# Designing a minibinder for an AraC effector-binding domain

The target is an AraC effector-binding domain-containing protein from Gordonia.

Target sequence: MPLLTQEPQITSVDAEQLALIRATVTFDALRGFYDDAFGRLPAAIASSGLAITGPPRGLTFGLPTDTIDVGVGFPVDGVVEVTDDVAPFQTPGCRAVTYDHRGNYDYLSDVYAELFAWIADHSLVRGDVVWEIYLTQPTPDADPEDMITQIVVPVSDAV

Starting binder sequence: MRVRKILEIDDSRVVLELFRSDEGRWFLKTTRFKDGKSRVEVKERDPDEVLGVIAAARQNLLYNR

Computed backbone of the complex, before any changes:
Amino acid sequence: MPLLTQEPQITSVDAEQLALIRATVTFDALRGFYDDAFGRLPAAIASSGLAITGPPRGLTFGLPTDTIDVGVGFPVDGVVEVTDDVAPFQTPGCRAVTYDHRGNYDYLSDVYAELFAWIADHSLVRGDVVWEIYLTQPTPDADPEDMITQIVVPVSDAV
Amino acid sequence: MRVRKILEIDDSRVVLELFRSDEGRWFLKTTRFKDGKSRVEVKERDPDEVLGVIAAARQNLLYNR
Repeated sequence: MPLLTQEPQITSVDAEQLALIRATVTFDALRGFYDDAFGRLPAAIASSGLAITGPPRGLTFGLPTDTIDVGVGFPVDGVVEVTDDVAPFQTPGCRAVTYDHRGNYDYLSDVYAELFAWIADHSLVRGDVVWEIYLTQPTPDADPEDMITQIVVPVSDAV
Repeated sequence: MRVRKILEIDDSRVVLELFRSDEGRWFLKTTRFKDGKSRVEVKERDPDEVLGVIAAARQNLLYNR
């Protein structure tokens, strides 16, 4: 059974200004990092006098080893003031492969594996940073099968 | 080969377990539950593919608060 229910898209994505918390963490610290970062960013953004302009993003930089370089961000209408581990970050304006995953996390790992195989099969090379946009609002009442997570992978020609 | 579990993501229908060997190789064990039965699959993952497990952890945490 095919894992991708639709064709991935090659498109141009605009650069986006984020307020970001980024850290290199061990895998056992991932949950705590995300919980803390998602919780702190809205107040930090408001304290900079800025507004959130879209859904949250989850970012991964480079490749995992014993640690992973990860980030949580919100798009904002300006450049956030650097405080502690909150900093501005601009996602690249670039060619990217995008794919909208509908559903809970249970096939997301397989979707990523197939997506990267698709990228290689199309003679593309992925960039260092990969992110997800959580297009559906996370609420206690949300049906996991209605969640939409947009995967964004910057790419360039392999040649 | 020795492996150790470094991440687990679960709900009532699926458990994802990421393992790493002493040699630095990655293995993903997926257990799916349906109709009182379970199916287990183990796949080796290269480091790029581990990004999908990291993404799964983010989604699980964000939507299962």

Every structure and binding outcome here is computed, not measured.

## 1. R20A + G52Q

Compared with the starting binder, our first template, R20A + G52Q is computed to be strongly unfavorable. Binder R20, on strand 2, forms a salt bridge with target D66 and a hydrogen bond to the backbone of target T65; alanine loses both. In the binder's helix, Q52 gains a hydrogen bond to the backbone of target S109. Losing the arginine may be costly, or glutamine may crowd a place suited to glycine; the pair does not separate these effects.

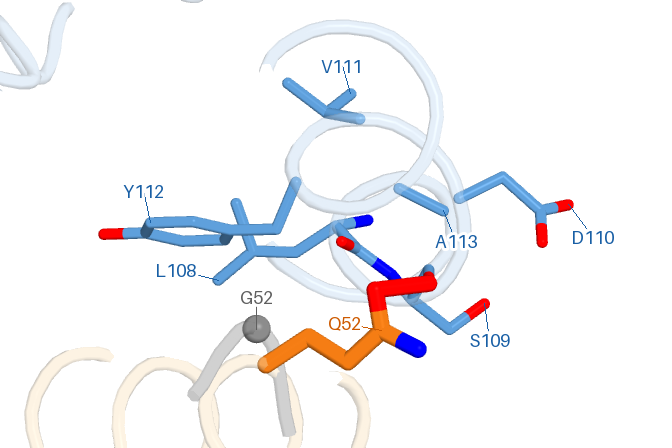
G52Q near target L108, S109 and Y112, with the old residue in gray, the new side chain in orange and target residues in blue. Dashes in these pictures mark polar contacts in a single prediction; some don't hold up in repeat predictions, and the text doesn't count them.

## 2. E49V

E49V is computed to be neutral, so the template stays. Valine rests against target A113 as glutamate does, although binder P47 loses contact with target P64. The charge at this helix position appears to contribute little.

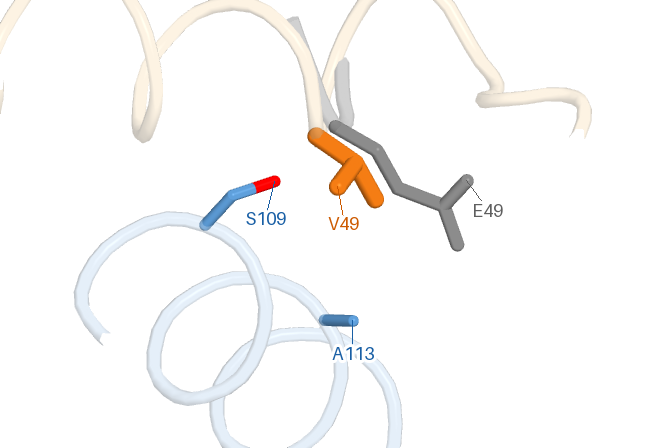
E49V beside target S109 and A113.

## 3. L51E + N64Q

The pair L51E + N64Q is computed to be unfavorable. Binder L51 projects from the helix toward target T60, Y112, F116 and V130. Glutamate loses the F116 contact and brings a charge into largely nonpolar surroundings, where shedding water is expensive. This is the likelier cause, since neither residue at binder loop position 64 engages the target consistently.

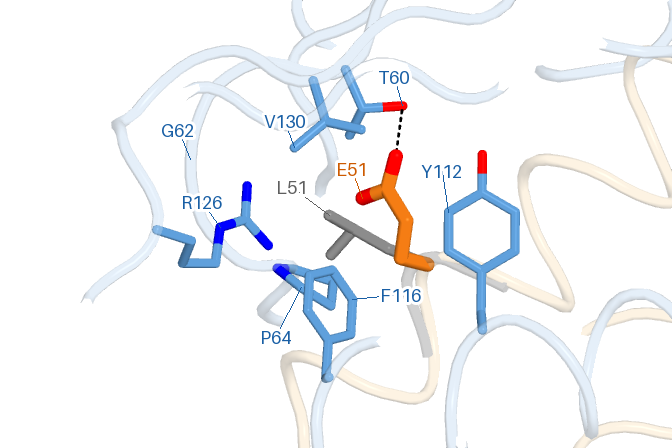
L51E among target T60, Y112, F116 and V130.

## 4. L16V + E49F

Together, L16V + E49F are computed to be strongly unfavorable. On strand 2, the shorter V16 scarcely reaches target Y105. Binder F49 keeps target A113 and adds S109, but binder K43 loses its salt bridge to target D110, and binder R45 its hydrogen bond to S109. Both looser packing around Y105 and disruption by the bulky ring may contribute.

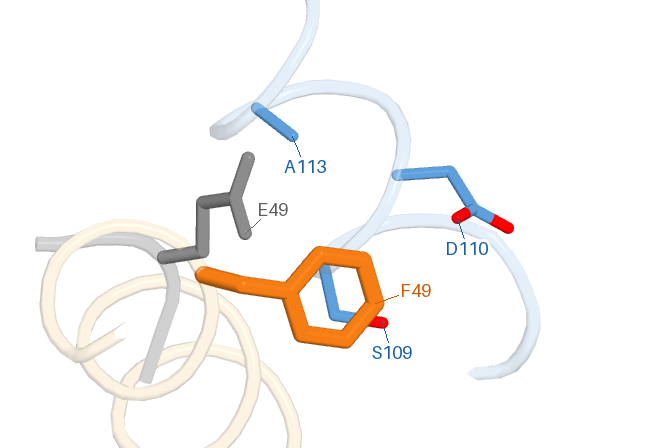
E49F with target S109, D110 and A113.

## 5. I9Y + L51M

This variant, I9Y + L51M, is computed to be unfavorable. Binder I9, on strand 1, lies against target Y105, which tyrosine only grazes, and the backbone hydrogen bonds from binder D11 and V14 to Y105 disappear. Binder M51 meanwhile loses target Y112. Shape seems to matter, though either replacement could carry the penalty.

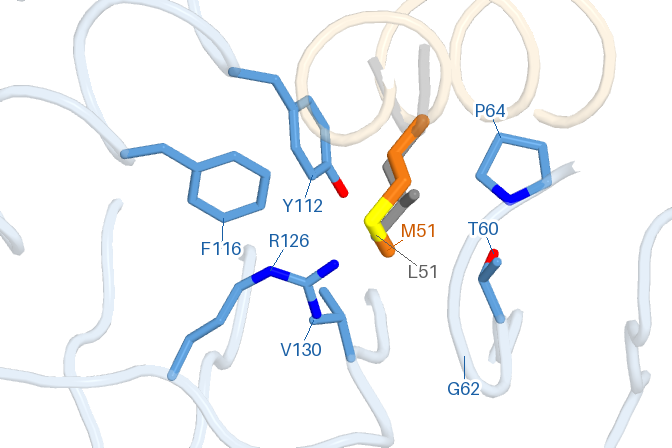
L51M surrounded by target T60, Y112, F116 and V130.

## 6. R32A + L62G

R32A + L62G is computed to be unfavorable. Alanine on strand 3 gives up the arginine's salt bridge and hydrogen bond with target D106, along with its contact with Y107. Near the end of the binder's helix, L62 meets target F38, Y134 and P138, whereas glycine merely brushes P138. Each truncation plausibly removes something useful.

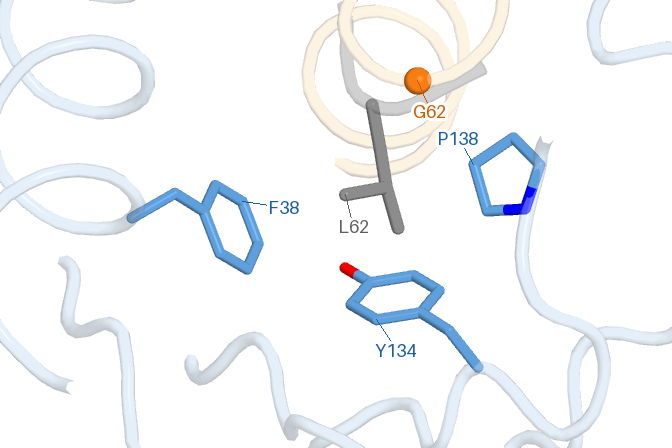
L62G facing target F38, Y134 and P138.

## 7. D48E + L62Y

The combination D48E + L62Y is computed to be favorable and becomes the template. Early in the helix, the longer E48 keeps the salt bridge to target R126 and the contact with F116, and also reaches target L63. Binder Y62 retains leucine's partners and adds target P56. Fuller packing at the ends of the helix may explain the gain, but neither replacement is tested alone.

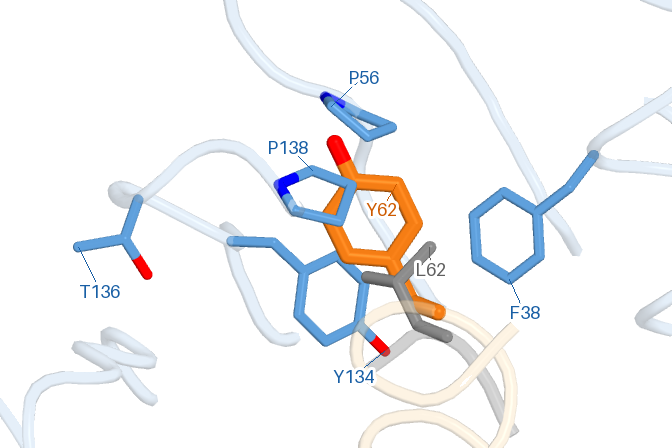
L62Y with target F38, P56, Y134 and P138.

## 8. R58G

On its own, R58G is computed to be favorable, and it is carried forward. From the binder's helix, R58 forms hydrogen bonds with target Y34, T60, Y134 and the L59 backbone, plus a salt bridge with E132. Glycine surrenders all of them. Elsewhere, binder I6 gains a backbone-to-backbone hydrogen bond with target D28, and binder L7 and I54 reach target R31 and L30, respectively.

Perhaps burying a large, charged side chain costs more than its bonds repay, and removing it lets the binder settle closer. A residue with many contacts is not necessarily an asset.

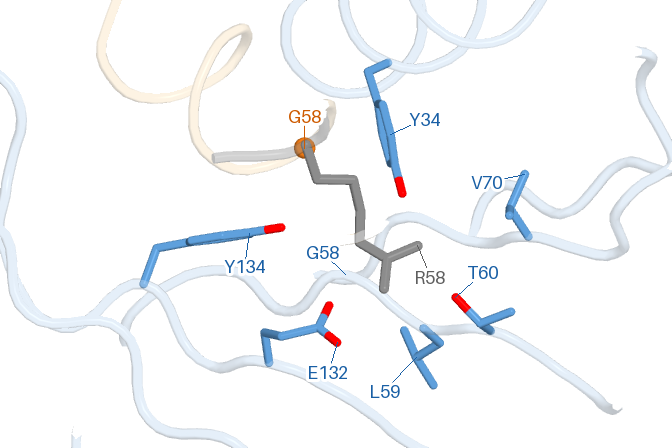
R58G amid target Y34, T60, E132 and Y134.

## 9. N60Y

The replacement N60Y is computed to make little difference and is not kept. Either side chain at this helix position touches target Y105, and the larger ring finds no additional partner.

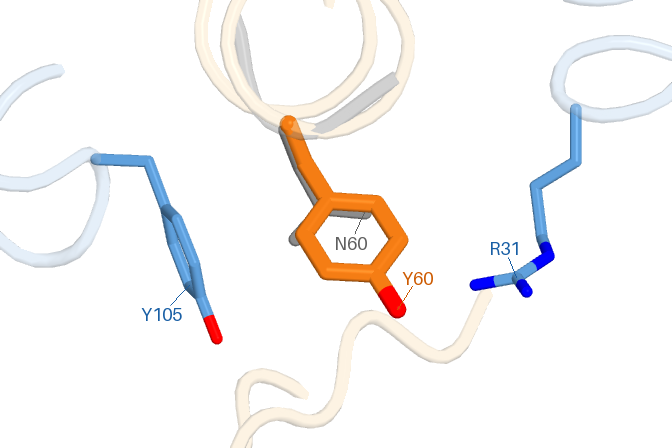
N60Y near target R31 and Y105.

## 10. R32K

R32K is computed to be neutral, leaving R32 in the template. Lysine preserves the salt bridge with target D106 and the hydrogen bond to target Y107. A long, positively charged side chain seems sufficient here.

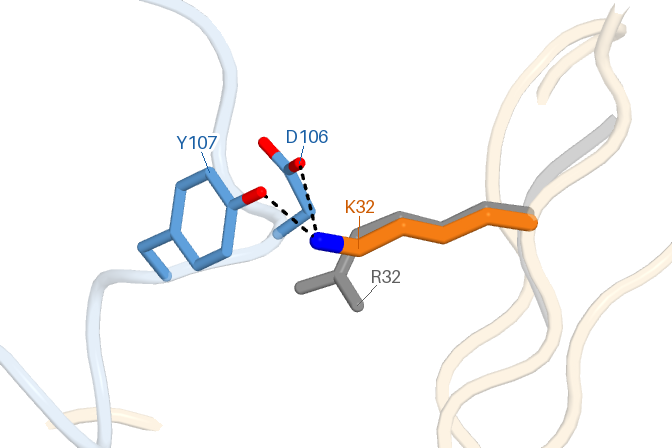
R32K alongside target D106 and Y107.

## 11. I6W + R20S

As a pair, I6W + R20S is computed to be unfavorable. On strand 1, W6 keeps isoleucine's interactions and extends to target T26. Binder S20, however, loses target T65 and D66, and binder W26 separates from target P64 and T65. Both variants that remove R20 fare poorly, suggesting that it secures this target loop, although each includes a second replacement.

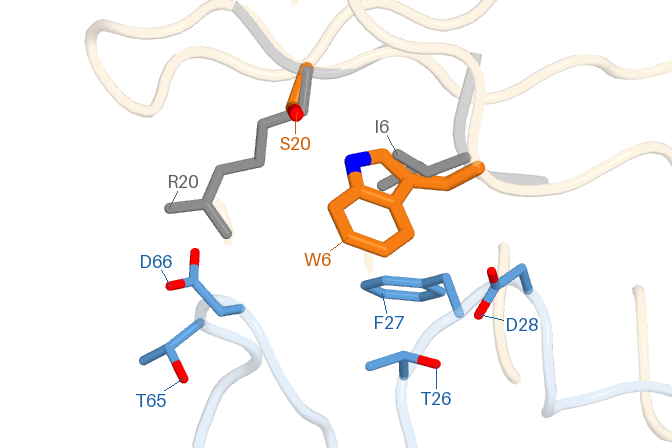
I6W and R20S with target T26, F27, D28, T65 and D66.

## 12. G58A + Q59H

G58A + Q59H is computed to be about even with the template, which is retained. Binder A58 touches target Y34. Beside it, H59 adds contacts with target N104, Y134 and M147 but lacks glutamine's hydrogen bond to the target G103 backbone. Binder I54 and Y63 also lose hydrogen bonds, so gains and losses may cancel.

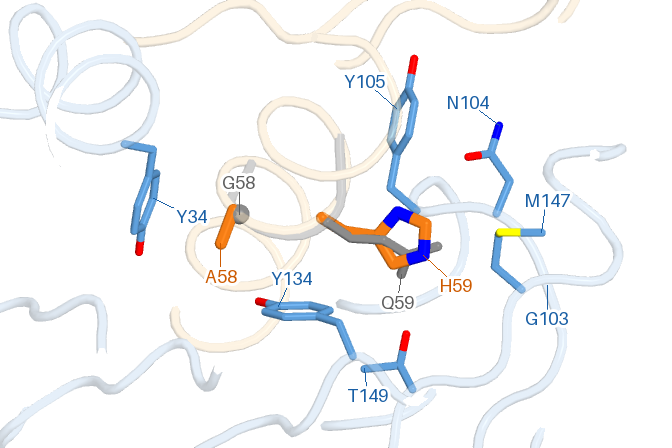
G58A and Q59H near target Y34, G103, N104, Y134 and M147.

## 13. I9F

The single replacement I9F is computed to be unfavorable. Phenylalanine still contacts target Y105, but the backbone hydrogen bond between binder V14 and Y105 is lost, as in the variant containing I9Y. An aromatic ring at binder position 9 probably disturbs the seating of this target tyrosine.

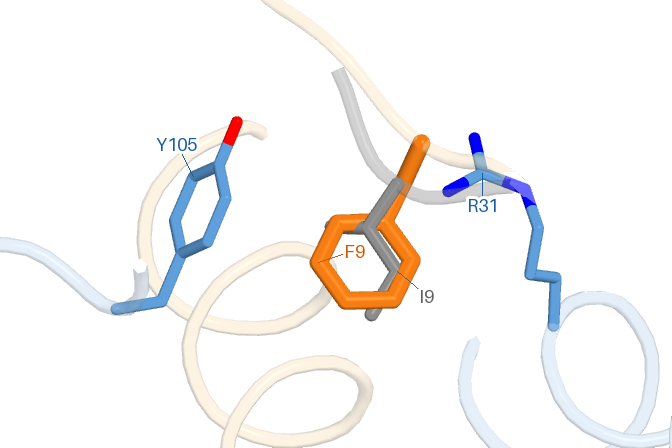
I9F next to target R31 and Y105.

## 14. Q59H + L61V

Q59H + L61V is computed to be favorable, and both replacements enter the template. This time H59 keeps the hydrogen bond to the target G103 backbone while adding contact with N104. Further along the helix, V61 retains target R31, Y34 and D35 and gains F38. Binder D10 also forms a salt bridge with target R31. Histidine has a different companion here than in variant 12, so the benefit could come from valine or from the combination.

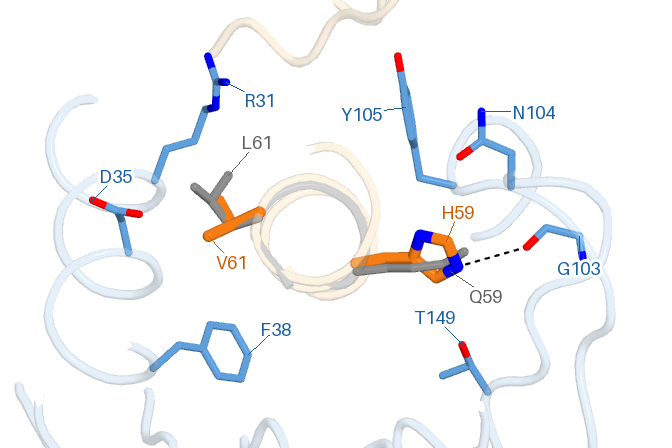
Q59H and L61V with target R31, D35, F38, G103 and N104.

## 15. E8S + R45H

The variant E8S + R45H is computed to be neutral and is set aside. On strand 1, S8 loses the backbone hydrogen bond to target R31. In the loop before the binder's helix, H45 keeps a hydrogen bond to target S109 but drops the salt bridge with D110. New interactions, including a salt bridge from binder R13 to target E145, may compensate.

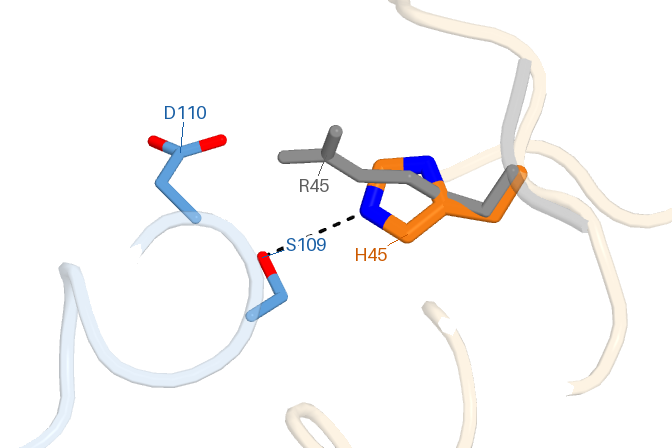
R45H beside target S109 and D110.

## 16. D11I

D11I is computed to be unfavorable. Binder D11, on strand 1, makes a hydrogen bond to target N104 and a backbone hydrogen bond to Y105. Isoleucine lies against target Y105 and D106 but makes neither bond, and binder I9 loses Y105. Nonpolar contact appears to be a poor substitute for these polar links.

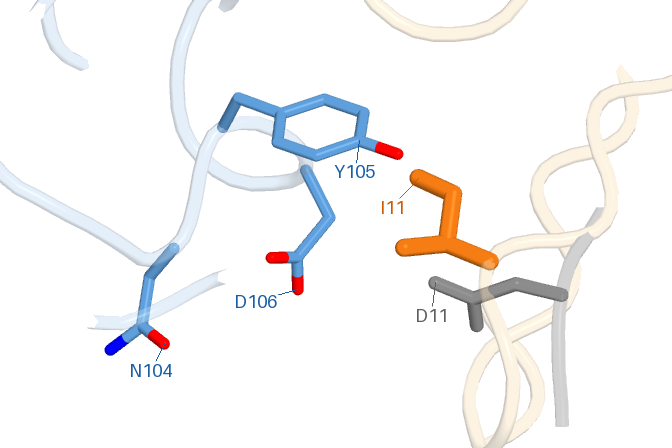
D11I near target N104, Y105 and D106.

## 17. D11F

At the same position, D11F is computed to be unfavorable. Phenylalanine also touches target Y105 and D106, while the same hydrogen bonds and the binder I9 contact disappear. Similar losses with two differently shaped hydrophobic residues suggest that this site prefers a small, polar side chain.

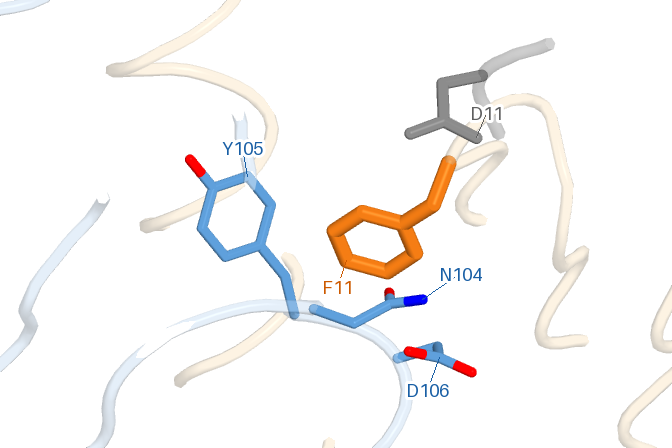
D11F with target N104, Y105 and D106.

## What the predictions favor

The best design overall is variant 14, which carries D48E + R58G + Q59H + L61V + L62Y and is computed to be far more favorable than the starting binder.

Final binder sequence: MRVRKILEIDDSRVVLELFRSDEGRWFLKTTRFKDGKSRVEVKERDPEEVLGVIAAAGHNVYYNR

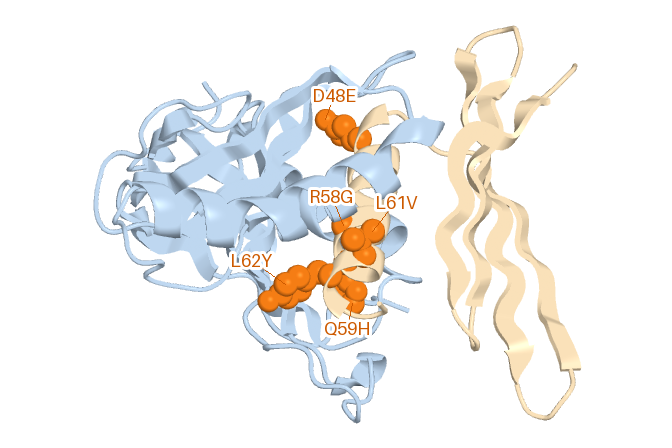
The final complex, with the target in pale blue, the binder in pale orange and side chains that differ from the start as orange spheres.

Along the binder's helix, the predictions favor well-fitted nonpolar and aromatic side chains: L51 against target Y112 and F116, V61 against target Y34 and F38, and Y62 against target F38, P56, Y134 and P138. Binder E48 pairs with target R126, and binder H59 bonds to the target G103 backbone. Support for these choices comes from paired replacements, whereas the preference for glycine over arginine at binder position 58 is shown in isolation.

On the binder's sheet, the predictions favor a snug setting for target Y105, built from I9, D11, V14 and L16, with aspartate also bonding to target N104. Binder I6, L7, L18 and W26 supply a hydrophobic surface for target F27. Positive side chains suit the target's acidic residues: binder R20 for D66, and arginine or lysine at binder position 32 for D106.

The clearest things to avoid in the binder are an aromatic ring at position 9, hydrophobic residues at 11 and arginine at 58. Paired variants also caution against glutamate or methionine at 51, shortening residues 16, 20, 32 or 62 until they lose contact, and added bulk at 49 or 52.